# Mutating an antibody Fv against a SUF system Fe-S cluster assembly protein

The target was a SUF system Fe-S cluster assembly protein from Gammaproteobacteria.

Target sequence: MSRLVEVVKSLLPGQGKRRAPSRDQLIEALRTVHDPEIPVNIYDLGLIYRLEVDDQGRVEIDMTLTAPACPVAGTLPHEVGRVIDAVPGVEDAVIHLVWSPPWSKERMSEEAQMKLGLL

Starting Fv, with VH and VL each numbered sequentially: VH: EVQLVQSGAEVKKPGESLKISCKGSGYTFTDYGIGWVRQMPGKGLEWMGVIYPGDSETRYSPSFQGQVTISADKSISTAYLQWSSLKASDTAMYYCARFSGRPGVFRYDNSLDVWGKGTTVTVSS VL: QSVLTQPPSASGTPGQRVTISCSGSSSNIGFDAVYWYQQLPGTAPKLFIYRNRKRPSGVPDRFSGSKSGTSASLAISGLRSEDEADYYCAAWDFSTENAVFGTGTKVTVL

This is the structural model for those sequences.
């Protein structure tokens, strides 16, 4: 066998377990998802109430919406699931849509509130 | 090992009632749904509906709403499919399967990952 | 109600590549992930592809799935006699809040 074959094998992904994603990787994925009404990503908008990941890559998210009667209530949480599932190391993602406590503008990050002229 | 064990074949007459069962083992029964799928002789798969035993929420396909009753007894990890009055057109294979989706929860996984072997129901005079 | 459309049959010789299409709508395939089930004659269906292209443990890597817009595809490369079966696509339909199956495709190995 040539040394080239051994070099190619060393470049292949390992056969062991992939590392679980970091919280920062999950947060960055959430920042790619935007509210259809407010020009702010859902993480900085304060829609994510709980974000947990275990050492096996199982992710649990509690999230809300800015309005409970939104016709897109099923689409936004599903998009969250899709983007989280795409993060390397995620084995499973479960998104809970919760309504308590109700969302308010004070839940936005300070930077988002300043961007929208609320401070 | 995750398994769904279905009750045995049934031969019935029109007008009779029937309740068939699907017992889950090897997993936490209340963490998943149990979906029911009909397959008429020589035909494709038809979604009938799902029960989520954890909160007893049941959801029916429009074609089956009012035609069957889906239920569960979580204390014995068993789901049921029931008819109050069978018709000859109910002759089919009935599968139960573990459903990954959950009410009030969004997963990017709505698969039927484990299937029972099916219960053959024959309705004839 | 809603159904995903598949060709009724597909065929190939051993070693060939066979592709099965699955056509849906914006409320199902265009919204959610696609799943594929293999049903061997006289047996229960078995999950072969989930979340568009992932394979459960034990499913050969010659099975692959893809999705574009409101359509999906299952490809079988290196066709073998044991692949002769019915194949069903499936998706969640948010407009009915129920699963929907494809019409099924019988794959024949010539």
């Amino acid at each position: 066998m040539s040394r080239l074959v051994e070099v190619v094998k060393s470049l292949l992904p390992g056969q062991g377990k992939r590392r679980a994603p970091s919280r920062d990787q999950l947060i960055e994925a959430l920042r790619t998802v935007h509210d259809p009404e407010i020009p702010v990503n859902i993480y900085d908008l304060g829609l994510i109430y709980r974000l947990e990941v275990d050492d096996q890559g199982r992710v649990e998210i509690d999230m809300t919406l800015t309005a409970p009667a939104c016709p897109v209530a099923g689409t936004l949480p599903h998009e969250v699931g899709r983007v989280i599932d795409a993060v390397p190391g995620v084995e499973d993602a479960v998104i809970h849509l919760v309504w308590s406590p109700p969302w308010s503008k004070e839940r936005m990050s300070e930077e988002a509130q300043m961007k929208l002229g609320l401070l | 090992e995750v398994q769904l064990v279905q009750s045995g074949a049934e031969v019935k007459k029109p007008g009779e009632s029937l309740k068939i069962s699907c017992k889950g083992s090897g997993y936490t029964f209340t963490d998943y749904g149990i979906g029911w799928v009909r397959q008429m002789p020589g035909k494709g798969l038809e979604w009938m509906g799902v029960i989520y035993p954890g909160d007893s929420e049941t959801r029916y396909s429009p074609s089956f709403q009012g035609q069957v009753t889906i239920s569960a007894d979580k204390s014995i990890s068993t789901a049921y499919l029931q008819w109050s009055s069978l018709k000859a057109s109910d002759t089919a294979m009935y599968y139960c399967a573990r459903f990954s989706g959950r009410p009030g929860v969004f997963r990017y996984d709505n698969s039927l990952d484990v299937w029972g072997k099916g219960t053959t129901v024959t309705v004839s005079s | 109600q809603s159904v995903l459309t598949q060709p009724p049959s597909a065929s190939g010789t051993p070693g060939q590549r066979v592709t099965i299409s699955c056509s849906g709508s914006s409320s199902n395939i265009g919204f959610d992930a696609v799943y594929w089930y293999q049903q061997l004659p006289g047996t229960a269906p078995k999950l072969f592809i989930y979340r568009n292209r992932k394979r459960p443990s034990g499913v050969p890597d010659r099975f692959s799935g893809s999705k574009s817009g409101t359509s999906a595809s299952l490809a079988i490369s290196g066709l073998r006699s044991e692949d002769e079966a019915d194949y069903y696509c499936a998706a969640w339909d948010f407009s009915t809040e129920n699963a929907v199956f494809g019409t099924g495709t019988k794959v024949t190995v010539l």

All structures and binding effects here were computed, and none was measured.

## Trial 1: VH F106G

VH F106G, within CDR-H3, was predicted to strongly disfavor binding, so the starting design remained the incumbent. The phenylalanine had rested against target G74, P77, I95 and L97, with a backbone-to-backbone hydrogen bond to I95. The glycine variant could not be placed reliably on the target. Glycine offers no side chain to bury and loosens the backbone, so both hydrophobic contact and loop order probably suffered.

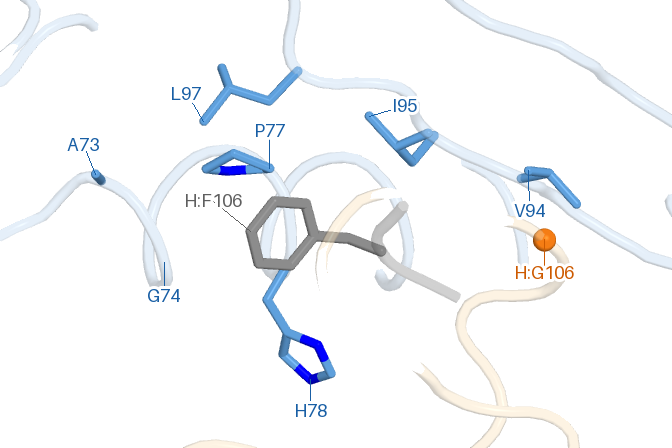
VH F106G overlaid on the incumbent's pose, with the old side chain gray, the new residue orange and target residues, including P77, I95 and L97, blue. Each close-up shows one of several predicted models, with close polar atoms joined by dashes; a bond that most other predictions lack is treated as absent in the text.

## Trial 2: VH G104Y + VH F106Y

Introducing VH G104Y + F106Y left predicted binding about the same, and the incumbent stayed. VH G104 had only grazed target H96 and L97, whereas Y104 formed a backbone hydrogen bond with L97. VH Y106 kept its contacts with target P77 and I95, backbone bond included, but exchanged G74 and L97 for H78. Elsewhere, VL F94 met target T75. Retaining an aromatic ring at VH 106 plausibly preserved the fit.

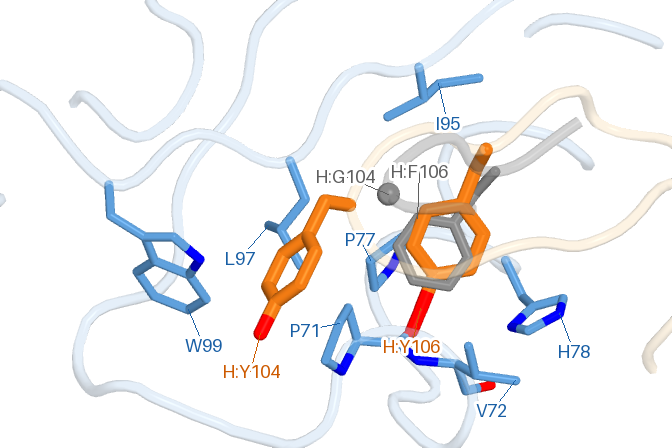
VH G104Y + F106Y with target P71, V72, P77, H78, I95, L97 and W99.

## Trial 3: VL K54A

With VL K54A, predicted binding weakened, and the mutation was dropped. This CDR-L2 lysine had made only glancing contact with target D85, and the variant's binding mode was uncertain. So small a contact explains little, although removing a positive charge near an aspartate may have cost some longer-range attraction.

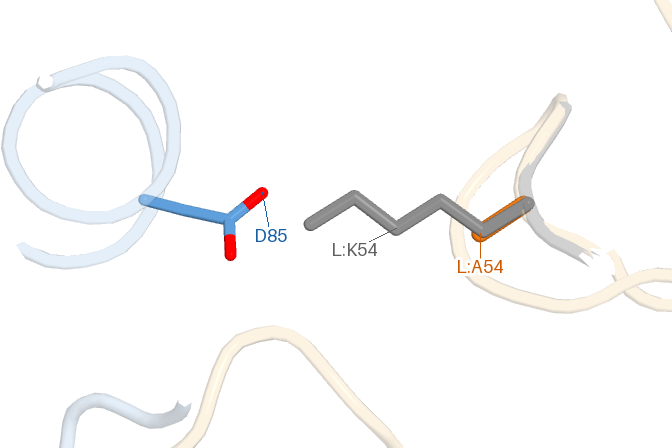
VL K54A overlaid on the incumbent's pose, beside target D85.

## Trial 4: VH G104Y

Per the model, binding after VH G104Y moved neither up nor down appreciably, so the incumbent stood. The glycine had brushed target H96 and L97, while the tyrosine made no lasting contact, even the backbone bond seen in trial 2. The loop apparently had room for a large side chain here but gave it nothing to grip.

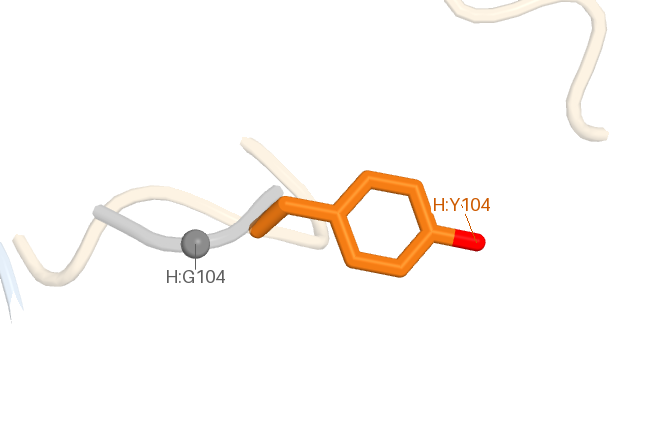
VH G104Y, with no target residue close enough to be drawn.

## Trial 5: VH Y108F

VH Y108F, within CDR-H3, disfavored binding in the model and was not kept. The tyrosine had lain along the target helix, against H78, G81, R82 and D85, and no dependable pose emerged for the variant. Because phenylalanine lacks only the hydroxyl, that polar group probably suited the charged helix face, although no specific hydrogen bond had been identified for it.

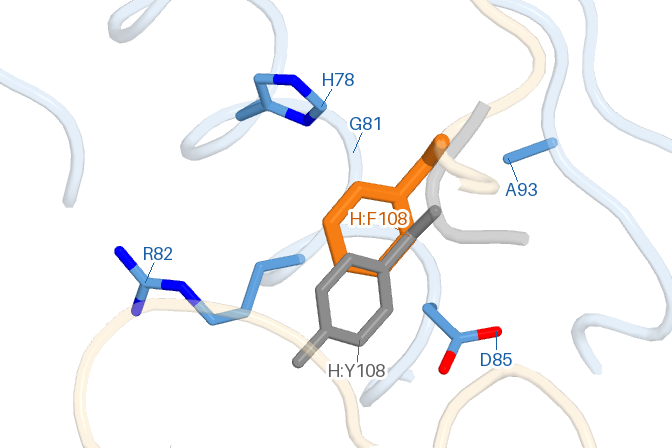
VH Y108F with target H78, G81, R82, D85 and A93.

## Trial 6: VH R107H

Introducing VH R107H sharply lowered predicted binding, and the incumbent was retained. The arginine had formed a salt bridge with target D92, while the histidine variant had no trustworthy placement. Histidine is shorter and mostly uncharged at neutral pH, so it likely could not replace that ion pair.

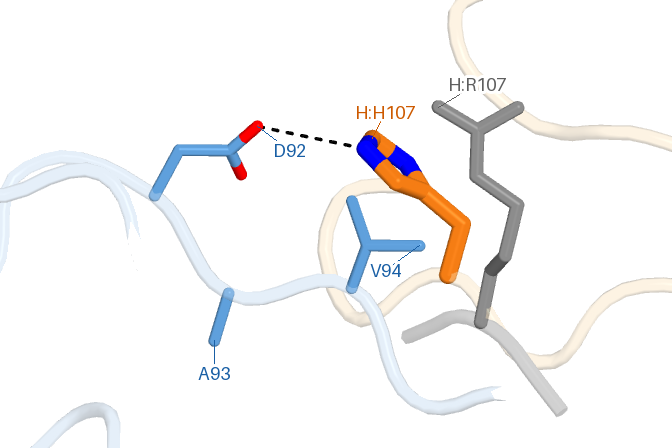
VH R107H with target D92, A93 and V94.

## Trial 7: VH F106Y + VH Y108F

With VH F106Y + Y108F, computed binding weakened, and neither mutation was carried forward. VH F106 had spanned target G74, P77, I95 and L97, and VH Y108 had covered the helix between target H78 and D85. The new contacts could not be assigned with confidence. The result resembled Y108F alone, suggesting that a hydroxyl added at VH 106 did not make up for the one removed at 108.

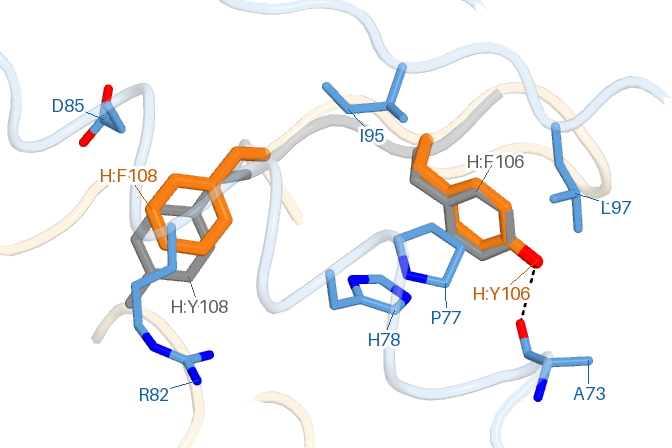
VH F106Y + Y108F with target residues including P77, H78, R82, D85 and I95.

## Trial 8: VH Y108F + VL F31H

Modelled binding after VH Y108F + VL F31H moved downward relative to the incumbent, which stayed. Both original rings had touched target H78, and VL F31, in CDR-L1, had also reached target T75. The variant's pose was unresolved. Since VH Y108F had been unfavorable by itself, the histidine's own effect remained unclear.

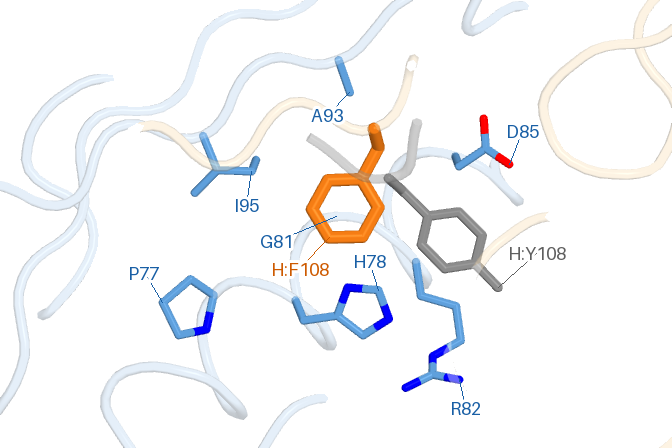
VH Y108F in the double mutant, with target residues including H78, G81, R82 and D85.

## Trial 9: VH R107S

VH R107S, within CDR-H3, was predicted to disfavor binding heavily and was discarded. Serine has neither the reach nor the charge to reproduce the salt bridge to target D92, and the model could not settle on a complex. Together with R107H, this pointed to the long, positive side chain as the feature that mattered.

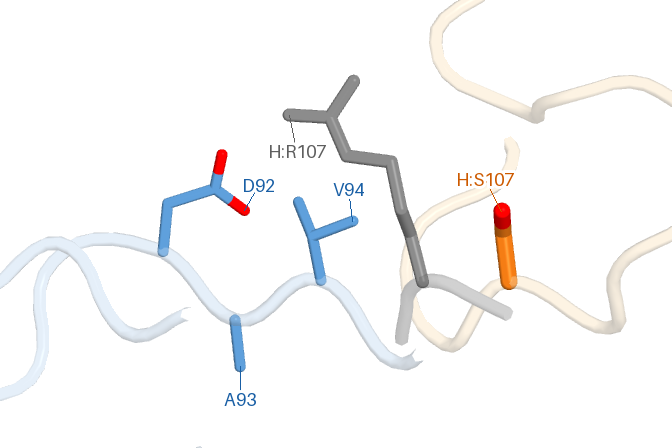
VH R107S overlaid on the incumbent's pose, with target D92, A93 and V94.

## Trial 10: VH P103I

Introducing VH P103I raised predicted binding, and the variant became the incumbent. Neither proline nor isoleucine touched the target consistently at this stage. The gains appeared elsewhere: VL K54 hydrogen-bonded to the backbone of target E91, and VL F94 settled against target T75. Releasing proline's backbone restriction may have let CDR-H3 and the Fv sit differently, but local contacts did not explain the improvement.

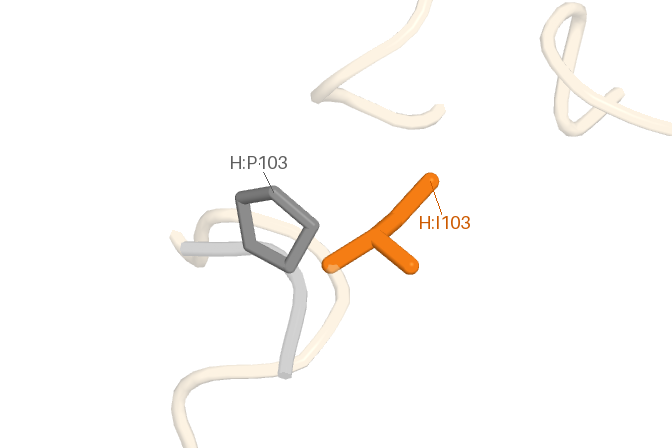
VH P103I, with no target residue near enough to be shown.

## Trial 11: VH D55Y + VL F31Y

With VH D55Y + VL F31Y, predicted binding improved, and both joined VH P103I in the incumbent. VH D55, in CDR-H2, had made no persistent contact, but Y55 lay against target C70, P71 and V72. Nearby, VH Y52 gained contact with target V72, and VH E57 with C70 and V72.

VL F31 had leaned on target H78, whereas Y31 hydrogen-bonded to target E79 and rested against R82. Meanwhile, VH Y108 lost target H78, and VL F94 lost target T75. An aromatic ring plausibly suited the nonpolar target loop and a hydroxyl the charged helix, but neither mutation was tested alone, so the credit could not be divided.

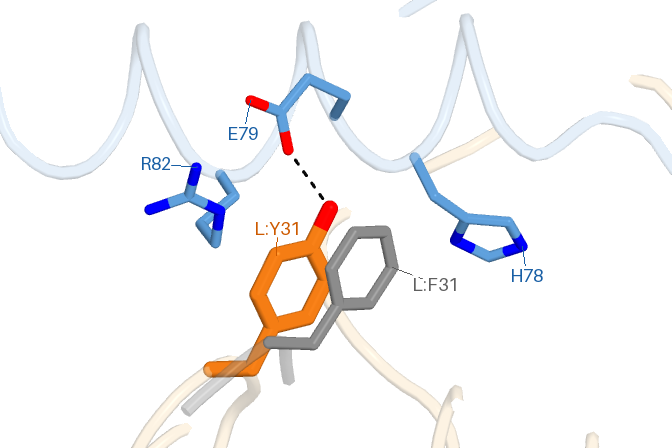
VL F31Y with target H78, E79 and R82.

## Trial 12: VH R107W + VL R51K

Per the model, binding after VH R107W + VL R51K fell far below the incumbent's, and the pair was rejected. VH R107 had paired with target D92 and touched V94. The tryptophan instead lay on target H78, G81, R82 and D85, while VH Y108 lost its contact with R82.

VL R51 had formed salt bridges with target D85 and D92 and a hydrogen bond to the E91 backbone. Lysine kept only the D92 bridge. The new aromatic contacts apparently could not repay the damage to this charged network, though each mutation's share was unknown.

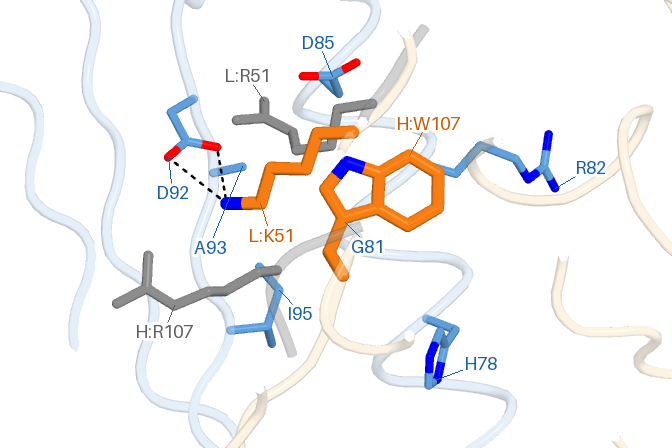
VH R107W + VL R51K with target residues including H78, G81, R82, D85 and D92.

## Trial 13: VH Y52F + VH F106L

VH Y52F + F106L, within CDR-H2 and CDR-H3, strongly disfavored binding in the model, leaving the incumbent in place. VH Y52 had touched target V72, and VH F106 had nestled among target P77, H78, I95 and L97. No convincing pose was found for the variant. Leucine may have filled that site less well than a flat ring, consistent with trials 1 and 2, but losing the hydroxyl at VH 52 could also have contributed.

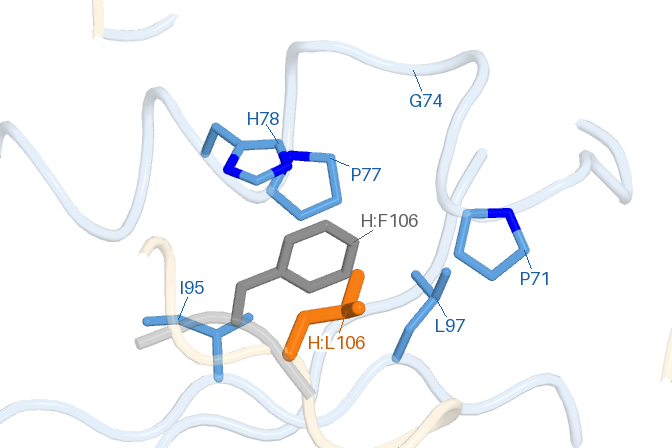
VH F106L with target P71, G74, P77, H78, I95 and L97.

## Trial 14: VH R59S + VH Y108I

Introducing VH R59S + Y108I greatly lowered predicted binding, and neither was kept. VH R59 had skimmed target A73, and serine made no stable contact. VH Y108 had lain against target R82 and D85, whereas isoleucine touched G81 and D85. Losing the tyrosine again accompanied a decline, perhaps partly through the missing R82 contact, but the charge removed at VH 59 could not be ruled out.

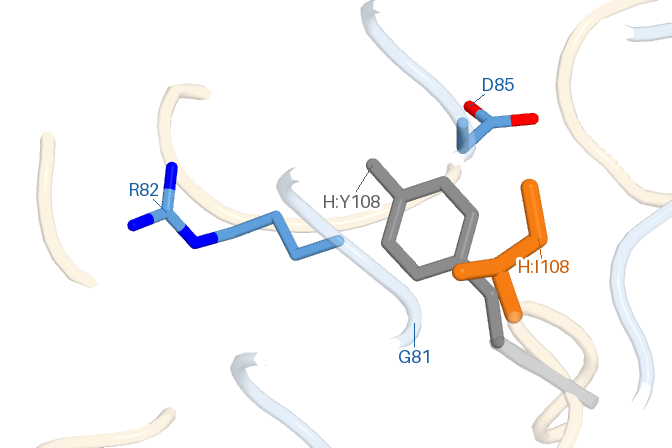
VH Y108I with target G81, R82 and D85.

## Trial 15: VH D109Y

With VH D109Y, predicted binding improved greatly, and the mutation entered the incumbent. The aspartate had made no regular contact, and the tyrosine only grazed target D92. VL Y31 gained a hydrogen bond to target R82, while VH R107 lost contact with target V94. These modest changes did not account for so large a gain. One possibility is that removing a negative charge near target D92 relieved repulsion.

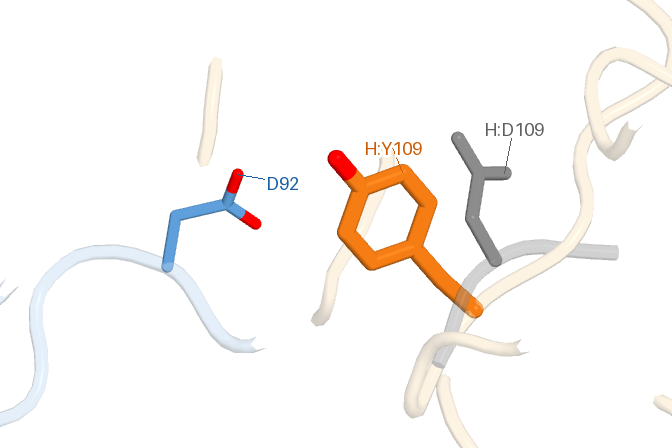
VH D109Y with target D92.

## Trial 16: VH G104P

Modelled binding after VH G104P stayed about level with the incumbent's, so glycine was retained. Proline preserved the backbone hydrogen bond to target L97 and added contact with P71. VH R59 gained a hydrogen bond to the backbone of target V72, while VH F106 picked up target P71 but no longer rested on H78 and I95. The gains and losses may have cancelled.

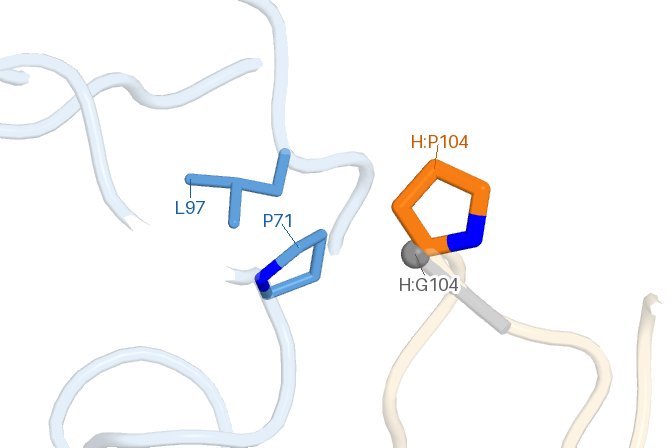
VH G104P with target P71 and L97.

## The final design and what the target wants

The best design carried VH D55Y + VH P103I + VH D109Y + VL F31Y. It was predicted to bind far better than the start, with a confidently modelled interface.

Final sequence: VH: EVQLVQSGAEVKKPGESLKISCKGSGYTFTDYGIGWVRQMPGKGLEWMGVIYPGYSETRYSPSFQGQVTISADKSISTAYLQWSSLKASDTAMYYCARFSGRIGVFRYYNSLDVWGKGTTVTVSS VL: QSVLTQPPSASGTPGQRVTISCSGSSSNIGYDAVYWYQQLPGTAPKLFIYRNRKRPSGVPDRFSGSKSGTSASLAISGLRSEDEADYYCAAWDFSTENAVFGTGTKVTVL

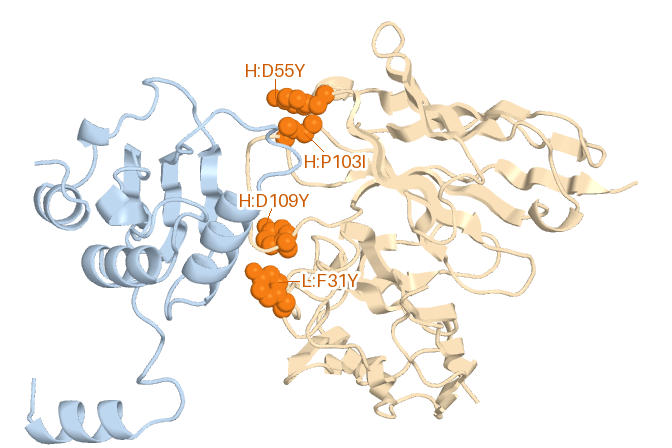
The final complex, with the target pale blue, the binder pale orange and side chains that differ from the start as orange spheres.

The predictions favored an interface centered on CDR-H3. VH 106 called for an aromatic ring against target P77, H78, I95 and L97, with the backbones of VH 104 and 106 bonded to the target strand. VH 107 called for arginine opposite target D92, and VH 108 for tyrosine along target R82 and D85.

Around this core, positive side chains suited the target's acidic patch: in the final model, VL R51 paired with target D85 and VL K54 with target E91. Polar groups suited the helix, where VL Y31 and D32 hydrogen-bonded to target R82 and H78, respectively. Aromatic or aliphatic bulk, supplied by VH Y52, Y55 and I103, covered the target loop from C70 to V72.

The predictions argued against removing the ring at VH 106, the hydroxyl at VH 108 or the positive charge at VH 107 or VL 54, and preferred tyrosine to aspartate at VH 109. VH 104 tolerated tyrosine and proline, but neither brought a predicted gain.